# Mutating a minibinder against a DUF488 domain-containing protein

The target is a DUF488 domain-containing protein from Microbacterium.

Target sequence: MIGIGYEGLSGDQLVASLKAEGIEVLVDVRLTPLSRKPGLSKRALSAALTAAGIRYVHDRRLGNPKENRSAYADAASEDGVAARARYRELISGGEGADAVRELAALAEEHAVAVLCFEADQTHCHREQVIAAVKEVVTSVLV

Starting binder sequence: QNPPSELIERKEGDTKIVILTNKIELSDGKIYSMIITKTKGKEATIELKSREGEIISVTEEELSEENQKIYRLLYNVDLN

All structures and binding effects here are computed predictions, not measurements.

## Design 1: K23E, R72K, L73N

The reference, meaning the best design so far, is initially the starting binder. Its Lys23 hydrogen-bonds to the backbone of target Leu141. On the binder helix, Arg72 grazes target Ala107, Glu108 and Glu109, while Leu73 rests against Ala107, Glu108, Val137 and Leu141.

What is modeled here is K23E with R72K and L73N, and it appears to impair binding severely. No reliable bound arrangement emerges. Glutamate cannot donate lysine's hydrogen bond, and asparagine is a polar substitute on a largely nonpolar patch, so either could be responsible.

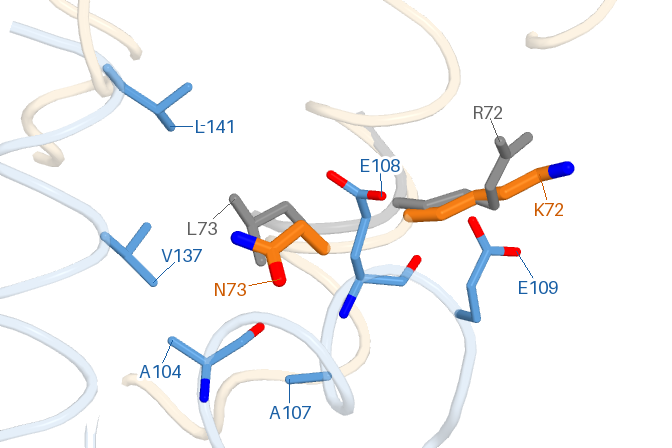
L73N and R72K overlaid on the reference pose near target Ala107, Glu108, Val137 and Leu141, with old side chains gray, new ones orange and target residues blue. Throughout, dashed lines are the polar contacts of just the one model drawn; a bond that most other predictions lack is treated as absent in the text.

## Design 2: D78S

Asp78, on the binder helix, only brushes target Lys134. With D78S, the binder is expected to bind more tightly, and this becomes the reference.

Ser78 lightly touches target Met1 and Lys134, and binder Glu9 now lies against Lys134 as well as forming a salt bridge with it. Removing a nearby negative charge may let Glu9 settle closer, though these small changes don't fully explain the gain.

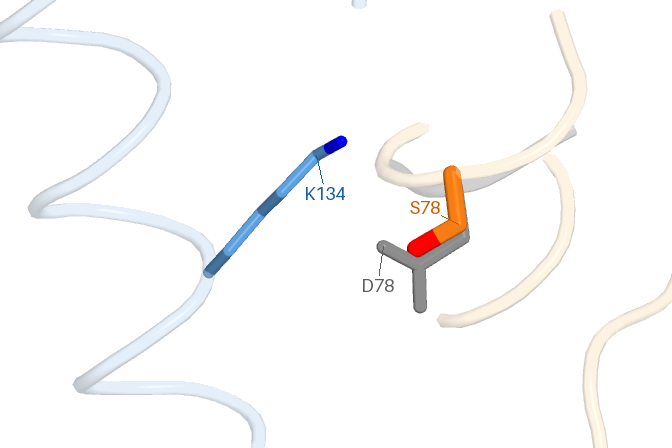
D78S beside target Lys134.

## Design 3: K23Q, L73I, L74K

Binder Lys23 bonds to the backbone of target Leu141. Binder Leu73 and Leu74 both lean on that leucine, and Leu73 also meets target Glu108 and Val137. Note: this trio of mutations is expected to weaken the complex greatly.

The prediction gives no trustworthy placement for the binder. Putting a charged lysine against Leu141 is a plausible cause, but all three mutations alter that residue's surroundings and none is isolated.

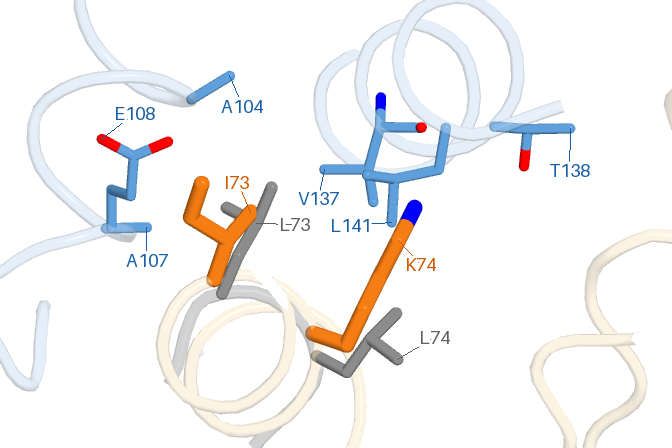
L73I and L74K overlaid on the reference pose near target Glu108, Val137 and Leu141.

## Design 4: R72K

Binder Arg72 makes glancing contact with target Ala107 and Glu108. R72K, when placed in the reference, leaves predicted binding about where it was, and is not kept.

Lys72 retains both the charge and the light contacts. This suggests that K23E, L73N or both caused the trouble in design 1.

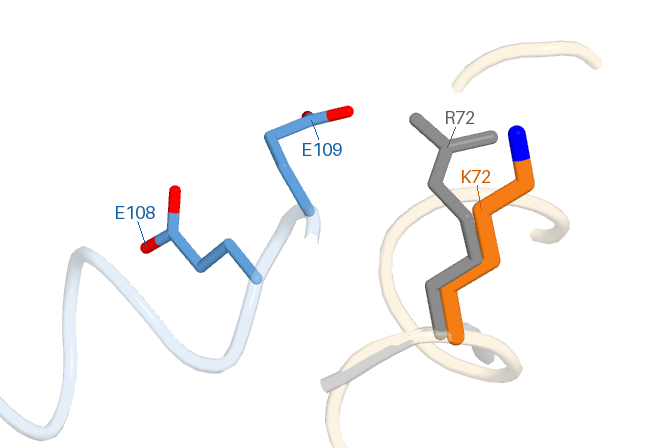
R72K near target Glu108 and Glu109.

## Design 5: N80Q

Asn80, the binder's last residue, shares a backbone-to-backbone hydrogen bond with target Met1. The mutation modeled is N80Q, and it appears to enhance binding. The reference now carries D78S and N80Q.

In this model, Gln80 trades the Met1 bond for one to the backbone of target Glu21 and rests against Ala111. Its extra methylene probably supplies the reach.

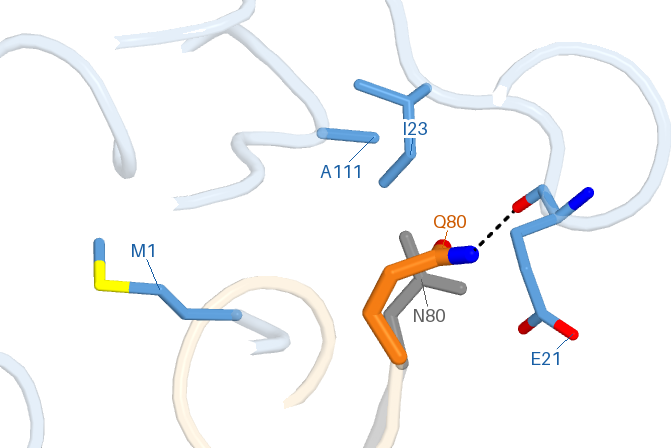
N80Q among target Met1, Glu21, Ile23 and Ala111.

## Design 6: E9K

Glu9, on the binder's first strand, lies against target Lys134 and forms a salt bridge with it. With E9K, the binder is expected to bind far less tightly, so Glu9 stays.

Lys9 puts a positive charge close to Lys134. The likely cost is twofold: an attraction disappears and a repulsion replaces it.

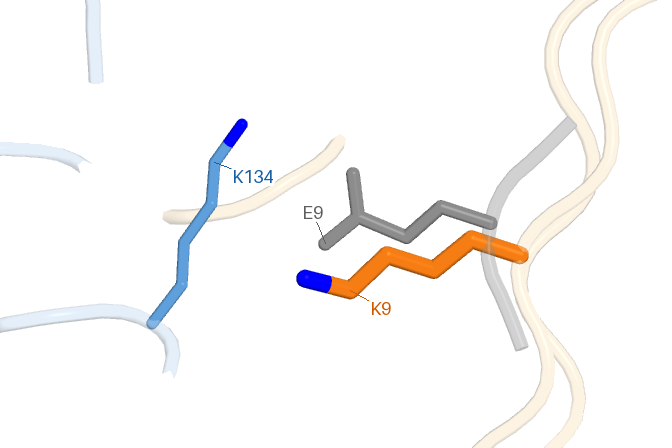
E9K beside target Lys134.

## Design 7: E6Q, L74M, N76M

Binder Glu6 skims target Val142, and Leu74 contacts target Leu141. Binder Asn76 sits against target Ala107 and His110, hydrogen-bonds to their backbones, and makes a main-chain bond with Met1. Note: these mutations are expected to weaken the complex, and are dropped.

Gln6 and Met74 preserve the old contacts. Met76 touches target Ala107 and Val137 but makes none of asparagine's bonds. Binder Val77 loses its Met1 bond and Val133 contact, and Glu9 fits less closely against Lys134, although Gln80 gains a bond to Met1. N76M is the leading suspect, since methionine's side chain cannot stand in for an amide donor.

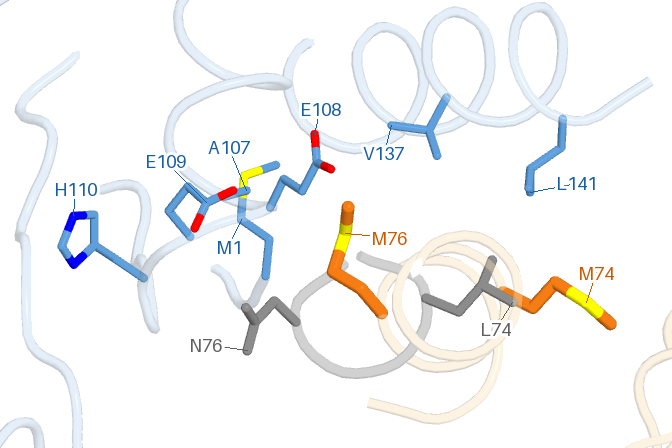
N76M and L74M near target Met1, Ala107, His110, Val137 and Leu141.

## Design 8: S5Y, E6Q, L20D

In the binder's opening loop, Ser5 rests on target Val142 and Glu6 grazes it. Leu20, on the second strand, contacts target Leu141. Placed in the reference, these mutations shift predicted binding very unfavorably.

No dependable complex is found. Aspartate against a leucine would be costly to strip of water, which points to L20D, though the bulky Tyr5 could also interfere.

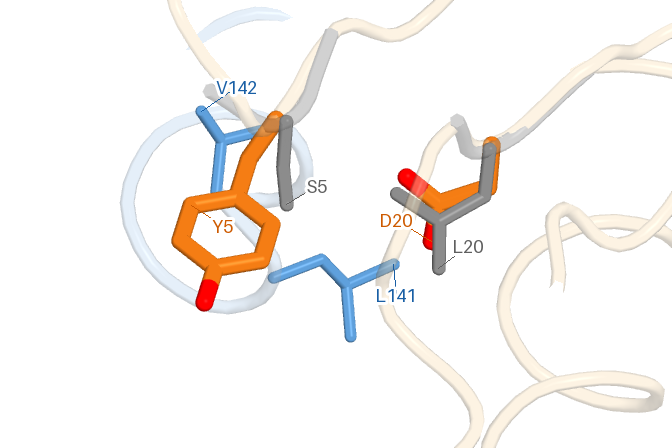
S5Y and L20D overlaid on the reference pose near target Leu141 and Val142.

## Design 9: E9R

Binder Glu9 is still the salt-bridge partner of target Lys134. Here the model has E9R, which appears to impair binding, though less drastically than E9K.

Arg9 keeps side-chain contact with Lys134 but cannot pair with its charge, and binder Ser5 loses its hold on target Val142. Both positive replacements fare worse, suggesting that the negative charge matters more than simple contact.

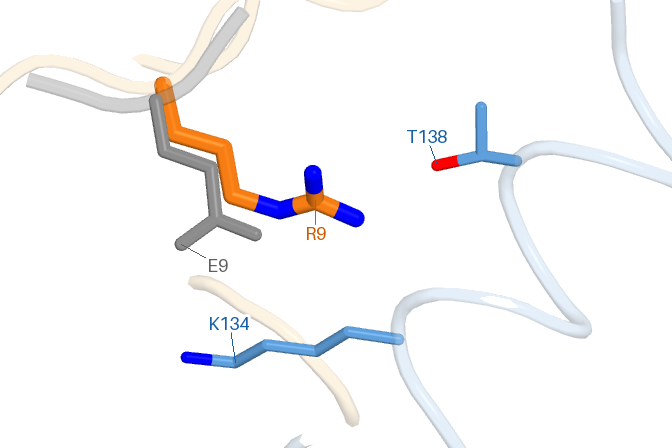
E9R near target Lys134 and Thr138.

## Design 10: E9Y, K23R, E47K

Binder Glu9 pairs with target Lys134, Lys23 bonds to the backbone of target Leu141, and Glu47, on the fifth strand, has no consistent target contact. With these mutations, the binder is expected to bind less tightly, so the reference stands.

Arg23 maintains the hydrogen bond, while neither Tyr9 nor Lys47 engages the target steadily. The missing salt bridge is the simplest explanation and fits the other position 9 variants.

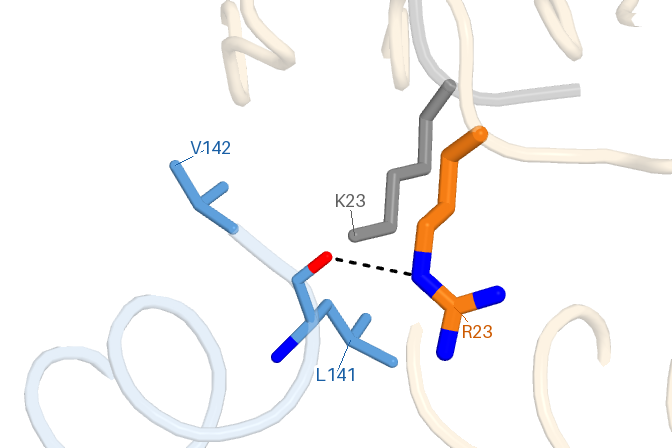
K23R near target Leu141 and Val142.

## Design 11: K69R, Y75H, S78F

All three sites are on the binder helix. Lys69 and Tyr75 make no lasting target contact, and Ser78 brushes target Met1 and Lys134. Note: this combination is expected to strengthen the complex. It becomes the reference, with N80Q retained.

Phe78 lies against target Lys134 and Val137, and Arg69 reaches target Glu108, while His75 stays uninvolved. Binder Arg72 gains a hydrogen bond to the Glu108 backbone, and Asn76 loses its close fit with target His110. A ring suits valine and the hydrocarbon stem of lysine, and arginine suits an acidic neighbor, so either or both may contribute.

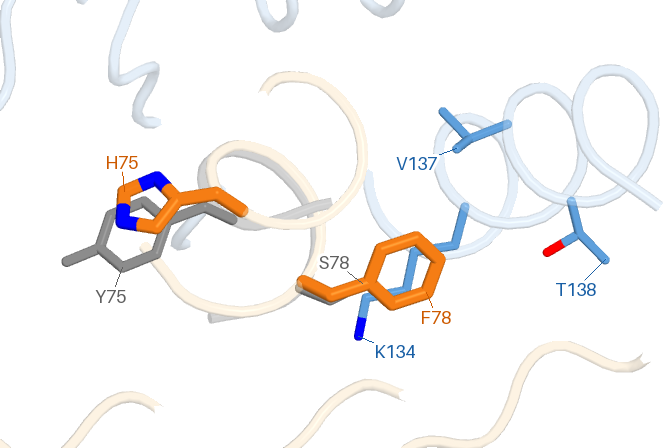
S78F and Y75H near target Lys134, Val137 and Thr138.

## Design 12: L20F, I70L, V77I

Binder Leu20 and Ile70 both contact target Leu141. Binder Val77 nestles against target Val133, Lys134 and Val137, with a main-chain bond to Met1. Introduced into the reference, these mutations shift predicted binding sharply for the worse.

All three new residues keep their contacts, and Ile77 adds target Ala107. Their neighbors suffer, however: binder Lys23 and Leu74 lose their interactions with Leu141, and Arg72 loses its bond to the Glu108 backbone. The extra bulk at 20 or 77 may push a snug interface out of alignment.

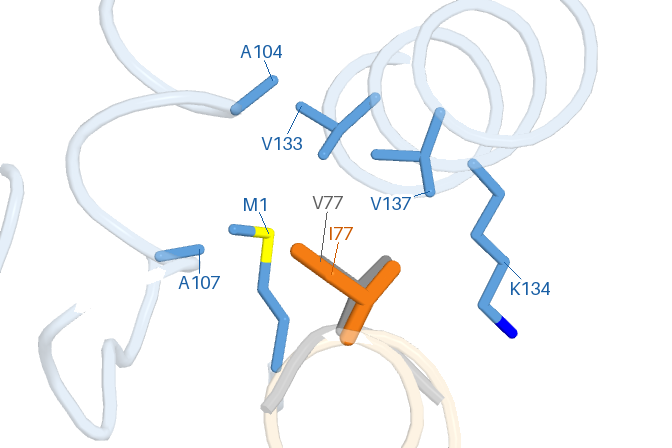
V77I among target Met1, Ala107, Val133, Lys134 and Val137.

## Design 13: S5P

Binder Ser5 sits against target Val142. What is modeled is S5P, and it appears to leave binding essentially unaffected, so it is not adopted.

Pro5 only grazes Val142, which suggests that this loop contact contributes little.

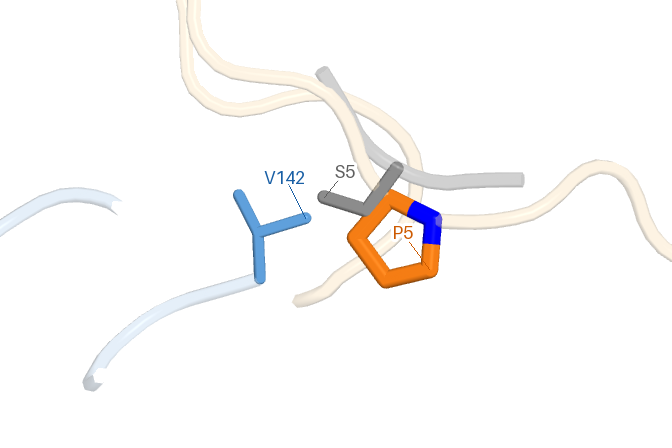
S5P beside target Val142.

## Design 14: S5A

This mutation removes the hydroxyl from the same binder serine next to target Val142. With S5A, the binder is expected to bind about as tightly, and the reference is unchanged.

Ala5 keeps the contact. As with proline, the hydroxyl seems dispensable.

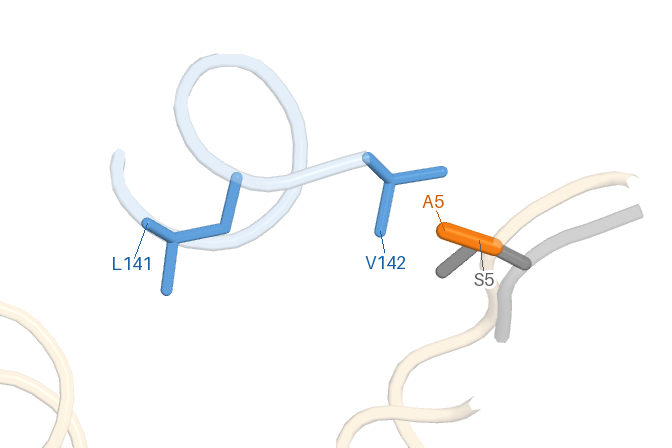
S5A near target Leu141 and Val142.

## Design 15: L7H

Leu7, on the binder's first strand, rests against target Thr138. Note: L7H is expected to weaken the complex, so Leu7 stays.

His7 only skims target Thr138 and Val142, and binder Glu9 loses its salt bridge with target Lys134. The flatter, more polar side chain probably fits less well and may unsettle the strand that positions Glu9.

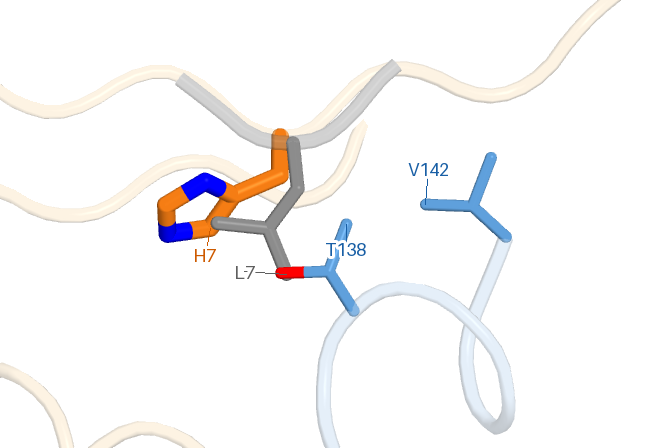
L7H near target Thr138 and Val142.

## Design 16: I70L, R72Y, L73I

Binder Ile70 contacts target Leu141, and Leu73 contacts target Glu108 and Val137. Binder Arg72 now forms salt bridges with target Glu108 and Glu109 and bonds to the Glu108 backbone. These mutations, placed in the reference, leave predicted binding roughly where it was, and are not kept.

Leu70 and Tyr72 make only light contact, while Ile73 meets Glu108 and Leu141. Binder Leu20 loses Leu141, Asn76 loses its bond to target Ala107, and Val77 swaps target Val133 for Ala107. The contacts don't explain why so many losses cost so little. Still, I70L and L73I are tolerated here, which shifts suspicion toward their companions in designs 12 and 3.

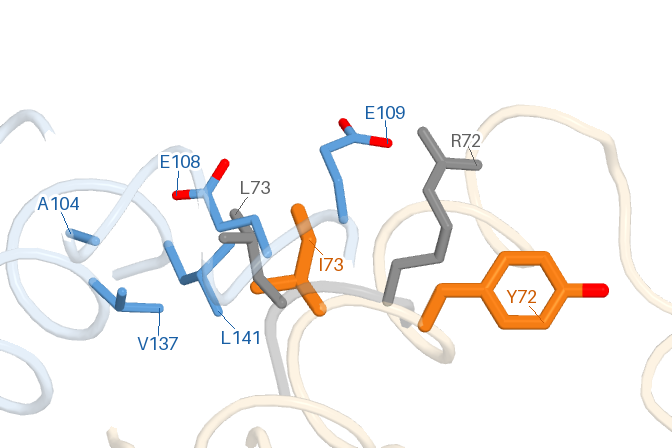
L73I and R72Y near target Glu108, Glu109, Val137 and Leu141.

## The overall best design

Design 11 is the best, and is predicted to bind far better than the starting binder. Its net mutations are K69R, Y75H, D78F and N80Q.

Final binder sequence: QNPPSELIERKEGDTKIVILTNKIELSDGKIYSMIITKTKGKEATIELKSREGEIISVTEEELSEENQRIYRLLHNVFLQ

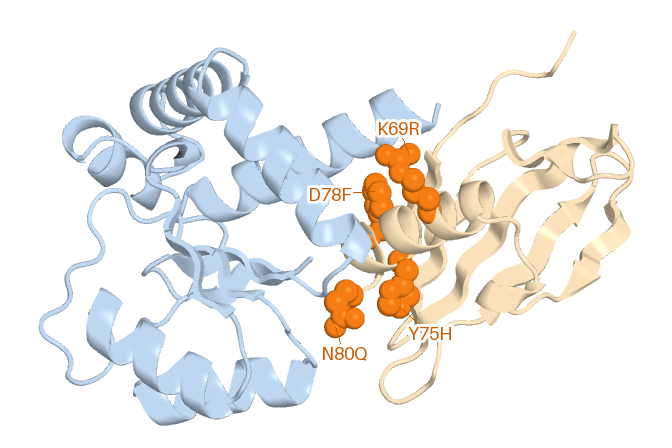
The final complex, with the target pale blue, the binder pale orange and side chains that differ from the start as orange spheres.

## What this target wants from a binder

The predictions favor nonpolar cover for target Val133, Val137 and Leu141, supplied by binder Leu20, Ile70, Leu73, Leu74 and Val77, with Leu7 against target Thr138. Phenylalanine fits at binder position 78. Designs with polar or charged residues at 20, 73 or 74, or extra bulk at both 20 and 77, fare badly, though each carries several mutations.

Around that patch, the clearest predicted preference is glutamate at binder position 9, facing target Lys134; positive residues there are best avoided. The models also favor hydrogen-bond donors for the target backbone: lysine at 23 for Leu141, asparagine at 76 for Ala107, and glutamine at 80 for Glu21. Backbone bonds to target Met1 help hold the binder's tail. Arginines at 69 and 72 suit target Glu108 and Glu109, although Arg72 appears replaceable, and position 5 accepts serine, alanine or proline about equally.